# Mutating a nanobody against a bacterial response regulator

The target was a response regulator from Oxalobacteraceae, or possibly one domain of it: MTKTSFQVLVVEDNSDFLQILCEMLETLGHRPHGVSNAEDAVALLGTQPFDVLIADVQLPGMSGIDLAKIVARKAPEVRIVFSSGFGYLLTDKLDFDFVVLHKPYFLNQLKHAVEHYDSERRIVRQQ

The starting binder was a 122-residue nanobody: QVQLVESGGGLVQPGGSLRLSCAASGFIFSNFPMGWYRQAPGKQRELVARFFGGGLTKYADSVKGRFTISGDNAKNTVYLQMNSLKPEDTAVYYCNAFIMRSGPTFSAKKYWGQGTQVTVSS

Predicted starting complex, target first:
């Protein structure tokens, strides 16, 4: 992708981490749109297109995985980046491309995930 | 415990320079994003500069080319070199740390210093 400034939907319920994520994305030259829950993310998806979704896997209410399924169905061109706490295992039922960032992560890992998007469609075994 | 102590503020003429210091204790500053914010009377606190681990930095547009954030790992101290100062730079300057821990559960929290006054006046 030759685009140099992405519209990035960021979903993270820790407000301090959400703020620094958005600052990192701005520093990389992107345009973040931060929300604290998946329901607000769905609402924003209805109002504008996005290039990248960064979704915390463990959200109150609708999970980041459920949100990613909606995005993959409605806007399959969107790059999906999961923001995952240590020890979380993704299910093997995901049938769309994604990248996983394991918390804590910083600017270089975020840059690679968003800009290079070395995605994988991988069956994650629960065992 | 986490502490941030700012110093180096003062009164300076327009065009002058100051170097602010932020001594960090209770954590190793180079592992975490560190920043300088400022608050002028009647205005909201705004980001001036942020130092991300790995050497990348962000500056407010109003200070680009004039201010430089840097760190000294041995002293566990972050600096803000302020050159070509303008009256608009008058504010209380605050050091900020964003500390993340990856223990059994992920945690992230911002910490603030008490601030140091910078006054640019003829």
């Amino acid at each position: 992708m030759t685009k140099t400034s992405f519209q990035v939907l960021v979903v993270e319920d820790n407000s301090d981490f959400l703020q620094i994520l958005c600052e990192m994305l701005e520093t990389l030259g992107h345009r973040p749109h931060g929300v604290s829950n998946a329901e607000d993310a769905v609402a924003l998806l209805g109002t504008q297109p996005f290039d990248v979704l960064i979704a915390d896997v463990q959200l109150p209410g609708m999970s980041g995985i459920d949100l990613a399924k909606i995005v993959a169905r409605k806007a399959p061109e969107v790059r999906i980046v999961f923001s995952s706490g240590f020890g979380y295992l993704l299910t093997d039922k995901l049938d769309f491309d994604f990248v996983v960032l394991h918390k804590p992560y910083f600017l270089n890992q975020l840059k690679h995930a968003v800009e290079h998007y070395d995605s994988e469609r991988r069956i994650v075994r629960q065992q | 415990q986490v502490q941030l102590v700012e110093s180096g503020g003062g009164l300076v003429q327009p065009g002058g320079s100051l170097r602010l210091s932020c001594a960090a204790s209770g954590f190793i500053f180079s592992n975490f994003p560190m920043g300088w914010y400022r608050q002028a009377p009647g205005k909201q606190r705004e980001l001036v500069a942020r130092f991300f681990g790995g050497g990348l930095t962000k500056y407010a547009d109003s200070v680009k080319g004039r201010f430089t954030i840097s760190g000294d790992n041995a002293k566990n101290t972050v600096y803000l070199q302020m050159n070509s100062l303008k009256p608009e730079d008058t504010a209380v300057y605050y050091c900020n740390a964003f500390i993340m821990r990856s223990g059994p559960t992920f945690s992230a929290k911002k910490y603030w210093g008490q601030g140091t006054q910078v006054t640019v006046s003829s």

Residues are numbered sequentially along each chain, without an antibody numbering scheme. Every structure and binding outcome described here was computed, not measured.

The site centered on a target helix with hydrophobic F17, I20 and M24, bordered by polar D16, Q19, E23, E26 and T27. Beside it lay a target loop carrying K103, P104, Y105 and F106, followed by L107. The nanobody's CDR2 covered the E23 end of the helix, its CDR3 covered the D16 end and the loop, and CDR1 contributed P33. Both chains had an F106. Each variant was compared with the parent sequence, the best design up to that point, and all mutations were in the binder.

1. The first variant combined R50K in CDR2 with F98G in CDR3. R50 had rested against target I20 and formed a salt bridge with E23, while F98 had covered target D16, F17 and I20. Once these mutations were made, the predicted interaction was undermined, and the parent sequence was kept. K50 touched E23 without the salt bridge, G98 only grazed I20, and binder K58 lost its salt bridge to target E26. Binder K110 picked up E23, but that probably could not make up for removing an aromatic ring from the helix surface.

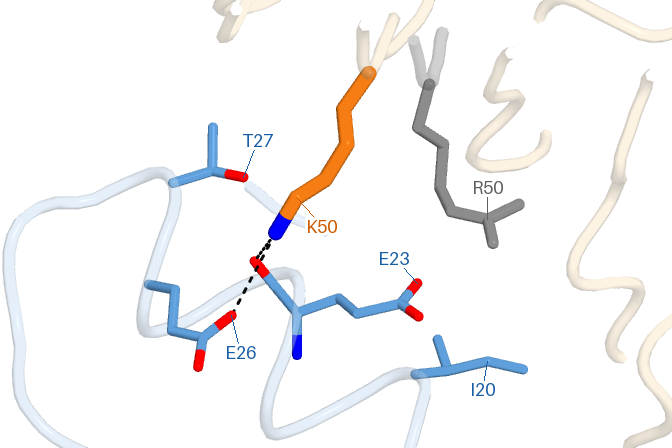
R50K near target I20, E23, E26 and T27, with the old side chain in gray, the new one in orange and target residues in blue. Dashes in these pictures mark polar contacts in a single prediction; only those that persist from model to model count as bonds in the text.

2. F52N was paired with F98I. F52, in CDR2, had lain across target I20, E23, M24 and T27, with F98 farther along the same helix. After these mutations, the binder was predicted to bind far more loosely, and both were dropped. The complex could not be modelled with confidence, so there were no new contacts to read. Losing both rings plausibly left too little hydrophobic surface to hold the helix.

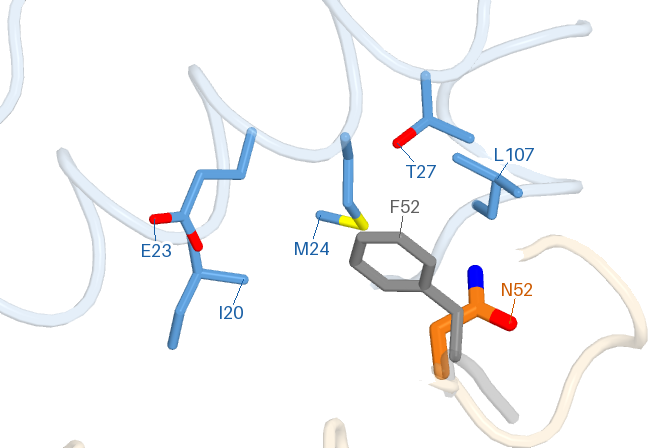
F52N beside target I20, E23, M24, T27 and L107.

3. F52V and T57V replaced the ring over target M24 and a CDR2 threonine that had only brushed target T27. The predicted effect was a probable impairment, so the parent sequence stayed. Again, no reliable binding arrangement emerged. Valine is hydrophobic but short, and may have been unable to span the surface that phenylalanine covered.

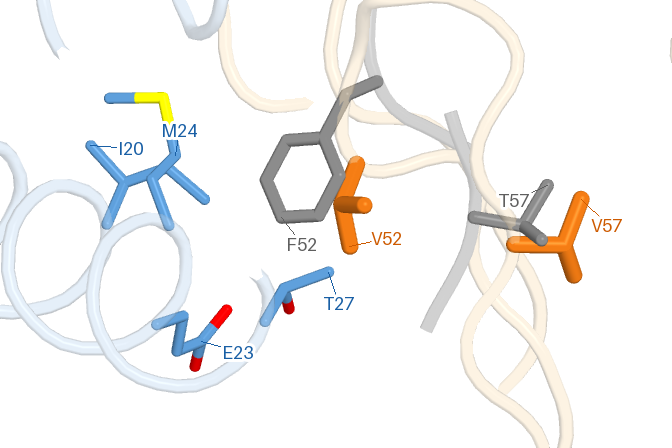
F52V and T57V with target I20, E23, M24 and T27.

4. R50K returned, this time with L56Y in CDR2. R50 had contacted target I20 and E23, and L56 had leaned on target L107. With both in place, the modelled interaction was weakened, and neither was kept. Y56 reached target T27, L28 and L107, so a wider set of contacts did not guarantee a better design. K50 retained the E23 salt bridge but lost I20. Both variants containing R50K had fared worse, hinting that arginine's broad, flat tip offered something beyond charge.

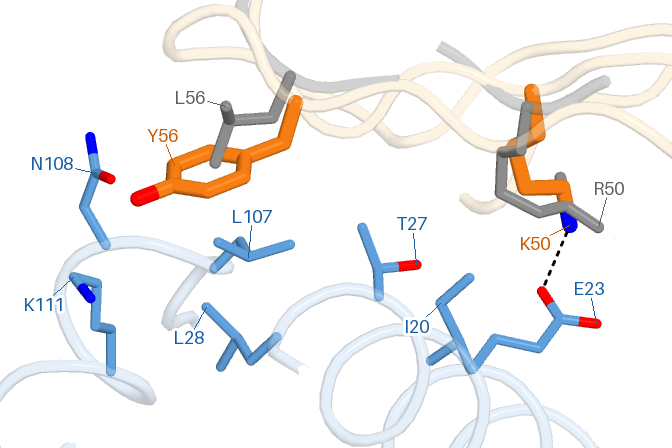
L56Y and R50K among target I20, E23, T27, L28 and L107.

5. T57E accompanied F106I in CDR3. T57 had been at the fringe of target T27, and binder F106 had nestled against target F17, K103 and P104. After these changes, the binder was expected to bind as before, and the parent sequence was retained. E57 remained peripheral, while I106 contacted target G85 and K103 and gave up F17 and P104. This edge of the site apparently accepted a nonaromatic hydrophobic side chain.

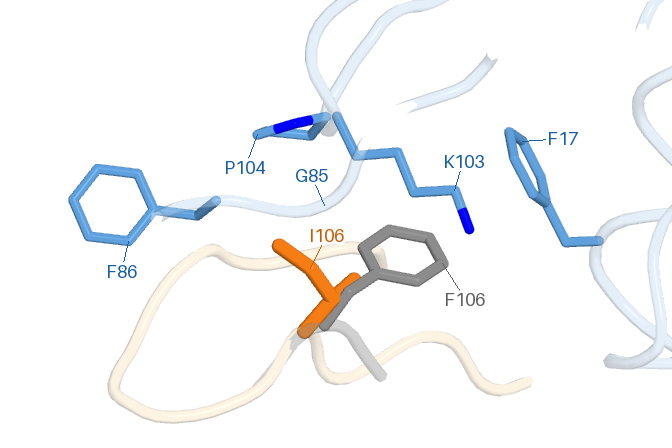
F106I near target F17, G85, F86, K103 and P104.

6. L56A and K58E both altered CDR2. L56 had touched target L107, and K58 had formed a salt bridge with target E26 while resting on T27. The prediction was a probable impairment, and the pair was discarded. No dependable model of the complex was obtained. Putting a negative charge near target E23 and E26 would be expected to cause repulsion, though the shortened side chain at 56 could also have contributed.

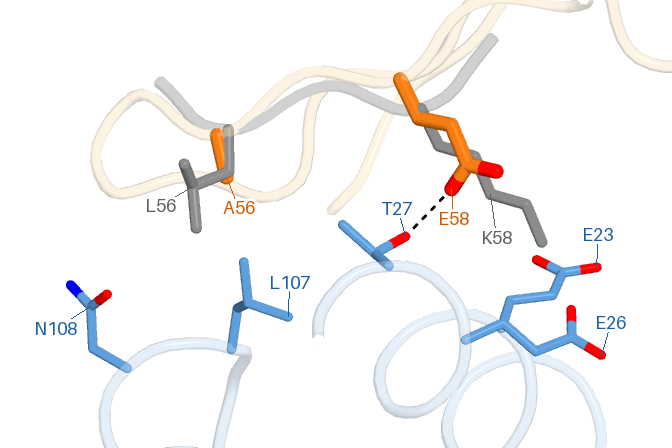
K58E and L56A near target E23, E26, T27, L107 and N108.

7. P33V in CDR1 was combined with A108V in CDR3. P33 had contacted target I20 and F106, whereas A108 had only skimmed target N14, D16 and F17. Once these mutations were made, the predicted interaction was strengthened, and this variant became the parent sequence. V108 sat against D16 and F17 and made a backbone hydrogen bond to N14. V33 kept only I20, and binder L56 gained target T27 and L28. Valine may have filled space that alanine left open and steadied CDR3, but the benefit could not be assigned to either mutation alone.

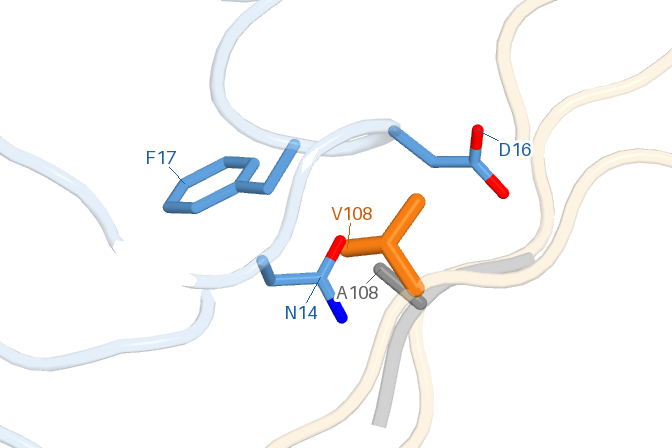
A108V beside target N14, D16 and F17.

8. F32Y in CDR1 came with L56G. F32 had made no lasting contact with the target, while L56 now lay against target T27, L28 and L107. After these mutations, the binder was predicted to bind about as well as before, and the parent sequence stood. Y32 just reached target F106, and G56 just reached L107. Binder K110 lost its hydrogen bonds to target D16 and Q19, while V33 and M100 regained contact with the target loop. The leucine at 56 seemed dispensable despite its contacts.

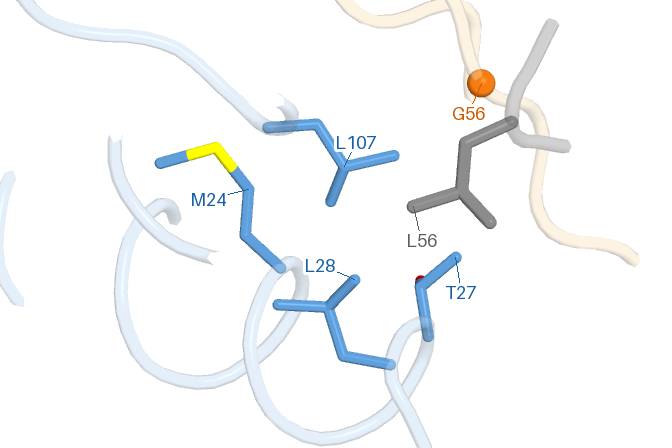
L56G with target M24, T27, L28 and L107.

9. G103E and F106M both changed CDR3. G103 had no consistent target partner, and binder F106 had touched target F17, K103 and P104. The computed result was a probable wash, so neither was adopted. E103 stayed clear of the target, and M106 kept K103 and P104 but not F17. Flexible methionine presumably supplied enough nonpolar surface against the proline and the lysine's hydrocarbon stem.

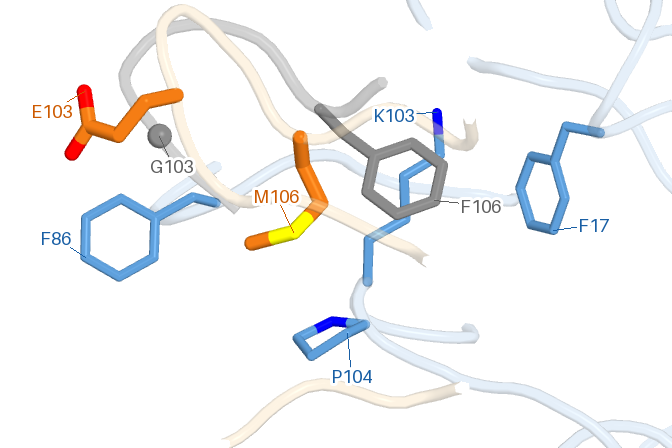
F106M and G103E with target F17, F86, K103 and P104.

10. F52M was joined by K58H. In this parent sequence, F52 had covered target E23, M24 and T27, and K58 had paired with target E26. Once both were made, the modelled interaction was severely undermined, and the variant was set aside. M52 held E23 and M24 but not T27, and H58 traded the salt bridge for a hydrogen bond to T27. Binder V33 and R50 both lost target I20. Mostly uncharged histidine was probably a poor partner for glutamate, and methionine lacked the ring's rigid face.

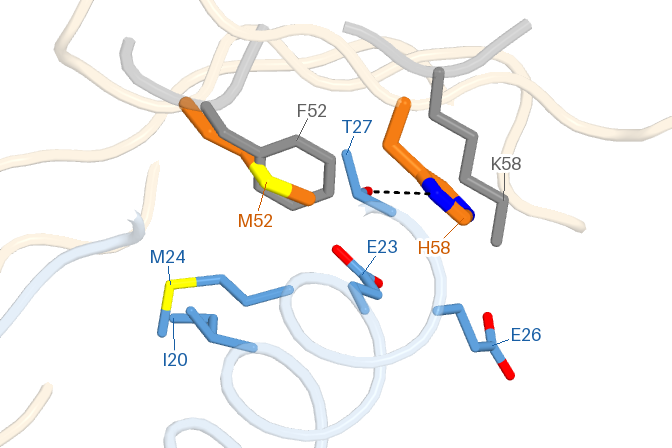
F52M and K58H along target I20, E23, M24, E26 and T27.

11. F52S and F98I again replaced both rings on the helix. F52 had contacted target E23, M24 and T27, and F98 had contacted target D16, Q19 and I20. After these mutations, the binder was predicted to bind more loosely, and the parent sequence was kept. S52 merely brushed target F106, and I98 retained only I20. Binder L56 moved from target L28 and L107 onto E23 and M24, suggesting that CDR2 slid over to cover the vacated surface without fully replacing the ring.

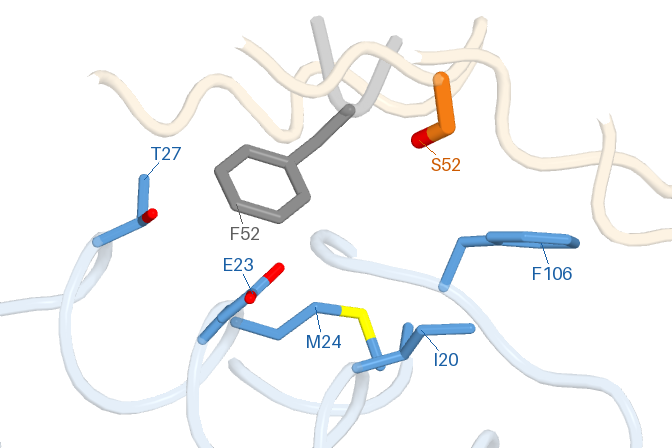
F52S near target I20, E23, M24, T27 and F106.

12. F98L and F106L swapped two CDR3 phenylalanines for leucine. F98 had spanned target D16, Q19 and I20, and binder F106 had met target F17, K103 and P104. The forecast was a probable large impairment, and both were rejected. L106 preserved those contacts, but L98 held only I20, and binder K110 lost its backbone hydrogen bond to target D16. Since isoleucine and methionine had been tolerated at 106, position 98 was the likelier source of the loss, although no variant isolated it.

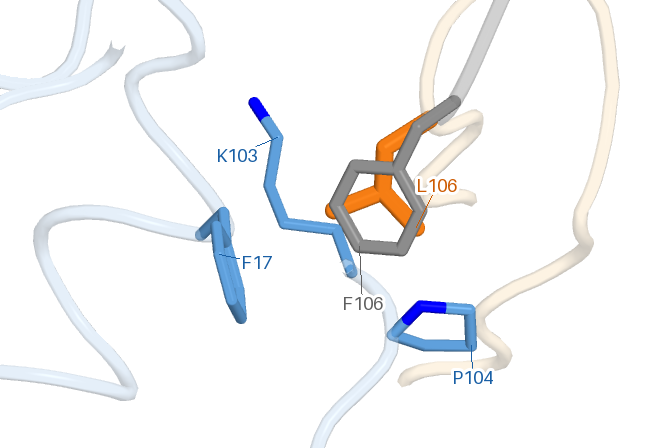
F106L against target F17, K103 and P104.

13. V33A and L56S shortened a side chain in each of CDR1 and CDR2. V33 had touched target I20, and L56 had touched target T27, L28 and L107. With these mutations, the predicted interaction was strengthened, making this the new parent sequence. A33 kept I20, and S56 only skirted target L107 and N108. The notable change was at unmutated binder F32, which now lay against target F17, I20 and M24 and also reached Y105 and F106. The smaller side chains may have let that ring settle between the target's helix and loop, though their separate roles were unknown.

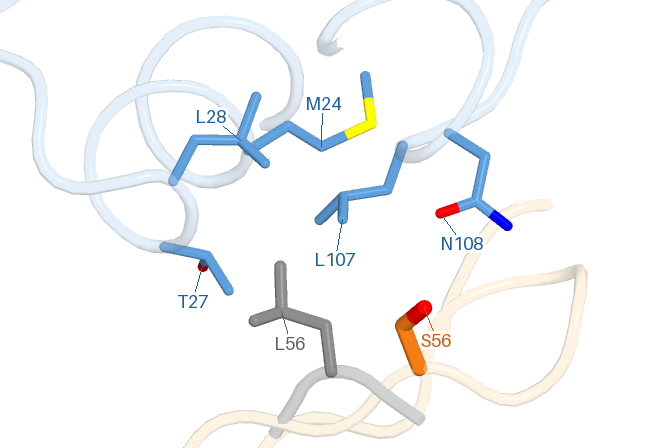
L56S near target M24, T27, L28, L107 and N108.

14. F32Y returned alongside K109Y in CDR3. F32 now sat among target F17, I20, M24, Y105 and F106, while K109 had only a glancing contact with target D16. After these mutations, the binder was expected to bind much more loosely, and the parent sequence stayed. Neither tyrosine held a stable target contact, and binder V108 and K110 lost their backbone hydrogen bonds to target N14 and D16. F32Y had been tolerated in variant 8, when the ring was not engaged. Here its hydroxyl may have been hard to bury in a hydrophobic patch, though K109Y could also have disturbed CDR3.

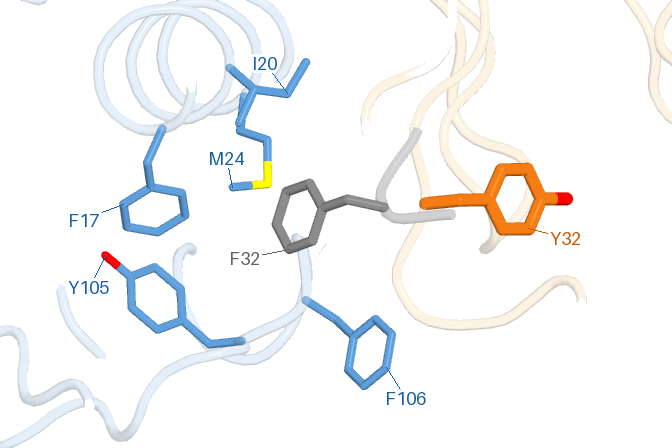
F32Y with target F17, I20, M24, Y105 and F106.

15. F52I and G53S changed neighboring CDR2 residues. F52 now contacted target I20, M24, T27 and L107, and G53 lay just within reach of target F106. The predicted outcome was a probable impairment, so neither was carried forward. S53 gained firmer contact with target F106, but I52 kept only M24, which binder F32 lost. As with the other replacements at 52, the new side chain apparently could not match the ring's coverage.

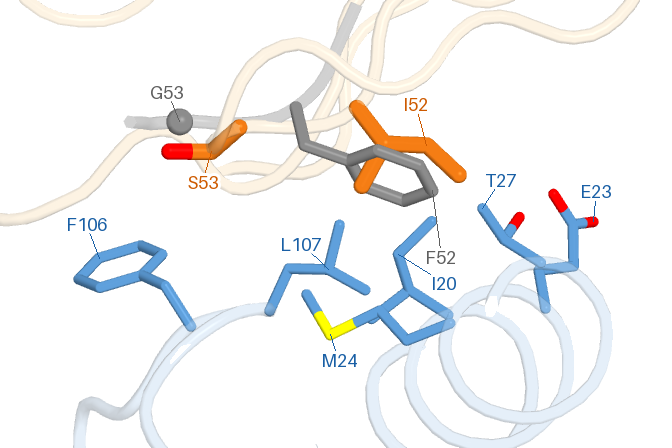
F52I and G53S among target I20, E23, M24, T27, F106 and L107.

The best design was variant 13, which differed from the start by P33A, L56S and A108V. It was predicted to bind far better than the starting nanobody, with a confidently modelled interface.

Final sequence: QVQLVESGGGLVQPGGSLRLSCAASGFIFSNFAMGWYRQAPGKQRELVARFFGGGSTKYADSVKGRFTISGDNAKNTVYLQMNSLKPEDTAVYYCNAFIMRSGPTFSVKKYWGQGTQVTVSS

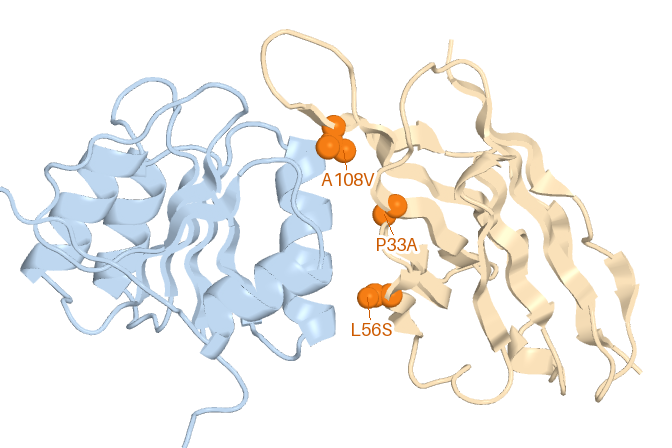
The whole final complex, with the target in pale blue, the binder in pale orange and side chains that differ from the start as orange spheres.

Because mutations always came in pairs, the preference at each position remains an inference. The predictions favored phenylalanine at binder positions 32, 52 and 98, covering the target's hydrophobic surface around F17, I20 and M24. They favored positive charge facing the acidic edge, with binder R50 at target E23 and binder K58 at target E26. At the other end of the helix, binder V108 met target N14 and F17, and binder K110 hydrogen-bonded to target D16 and Q19. Small side chains at binder 33 and 56 accompanied the engagement of F32, while binder 106 accepted phenylalanine, isoleucine or methionine against the target loop. The predictions argued against giving up the ring at 52 or 98, swapping R50 for lysine, removing or reversing the charge at 58, and putting tyrosine at 32 once that ring had settled into the hydrophobic patch.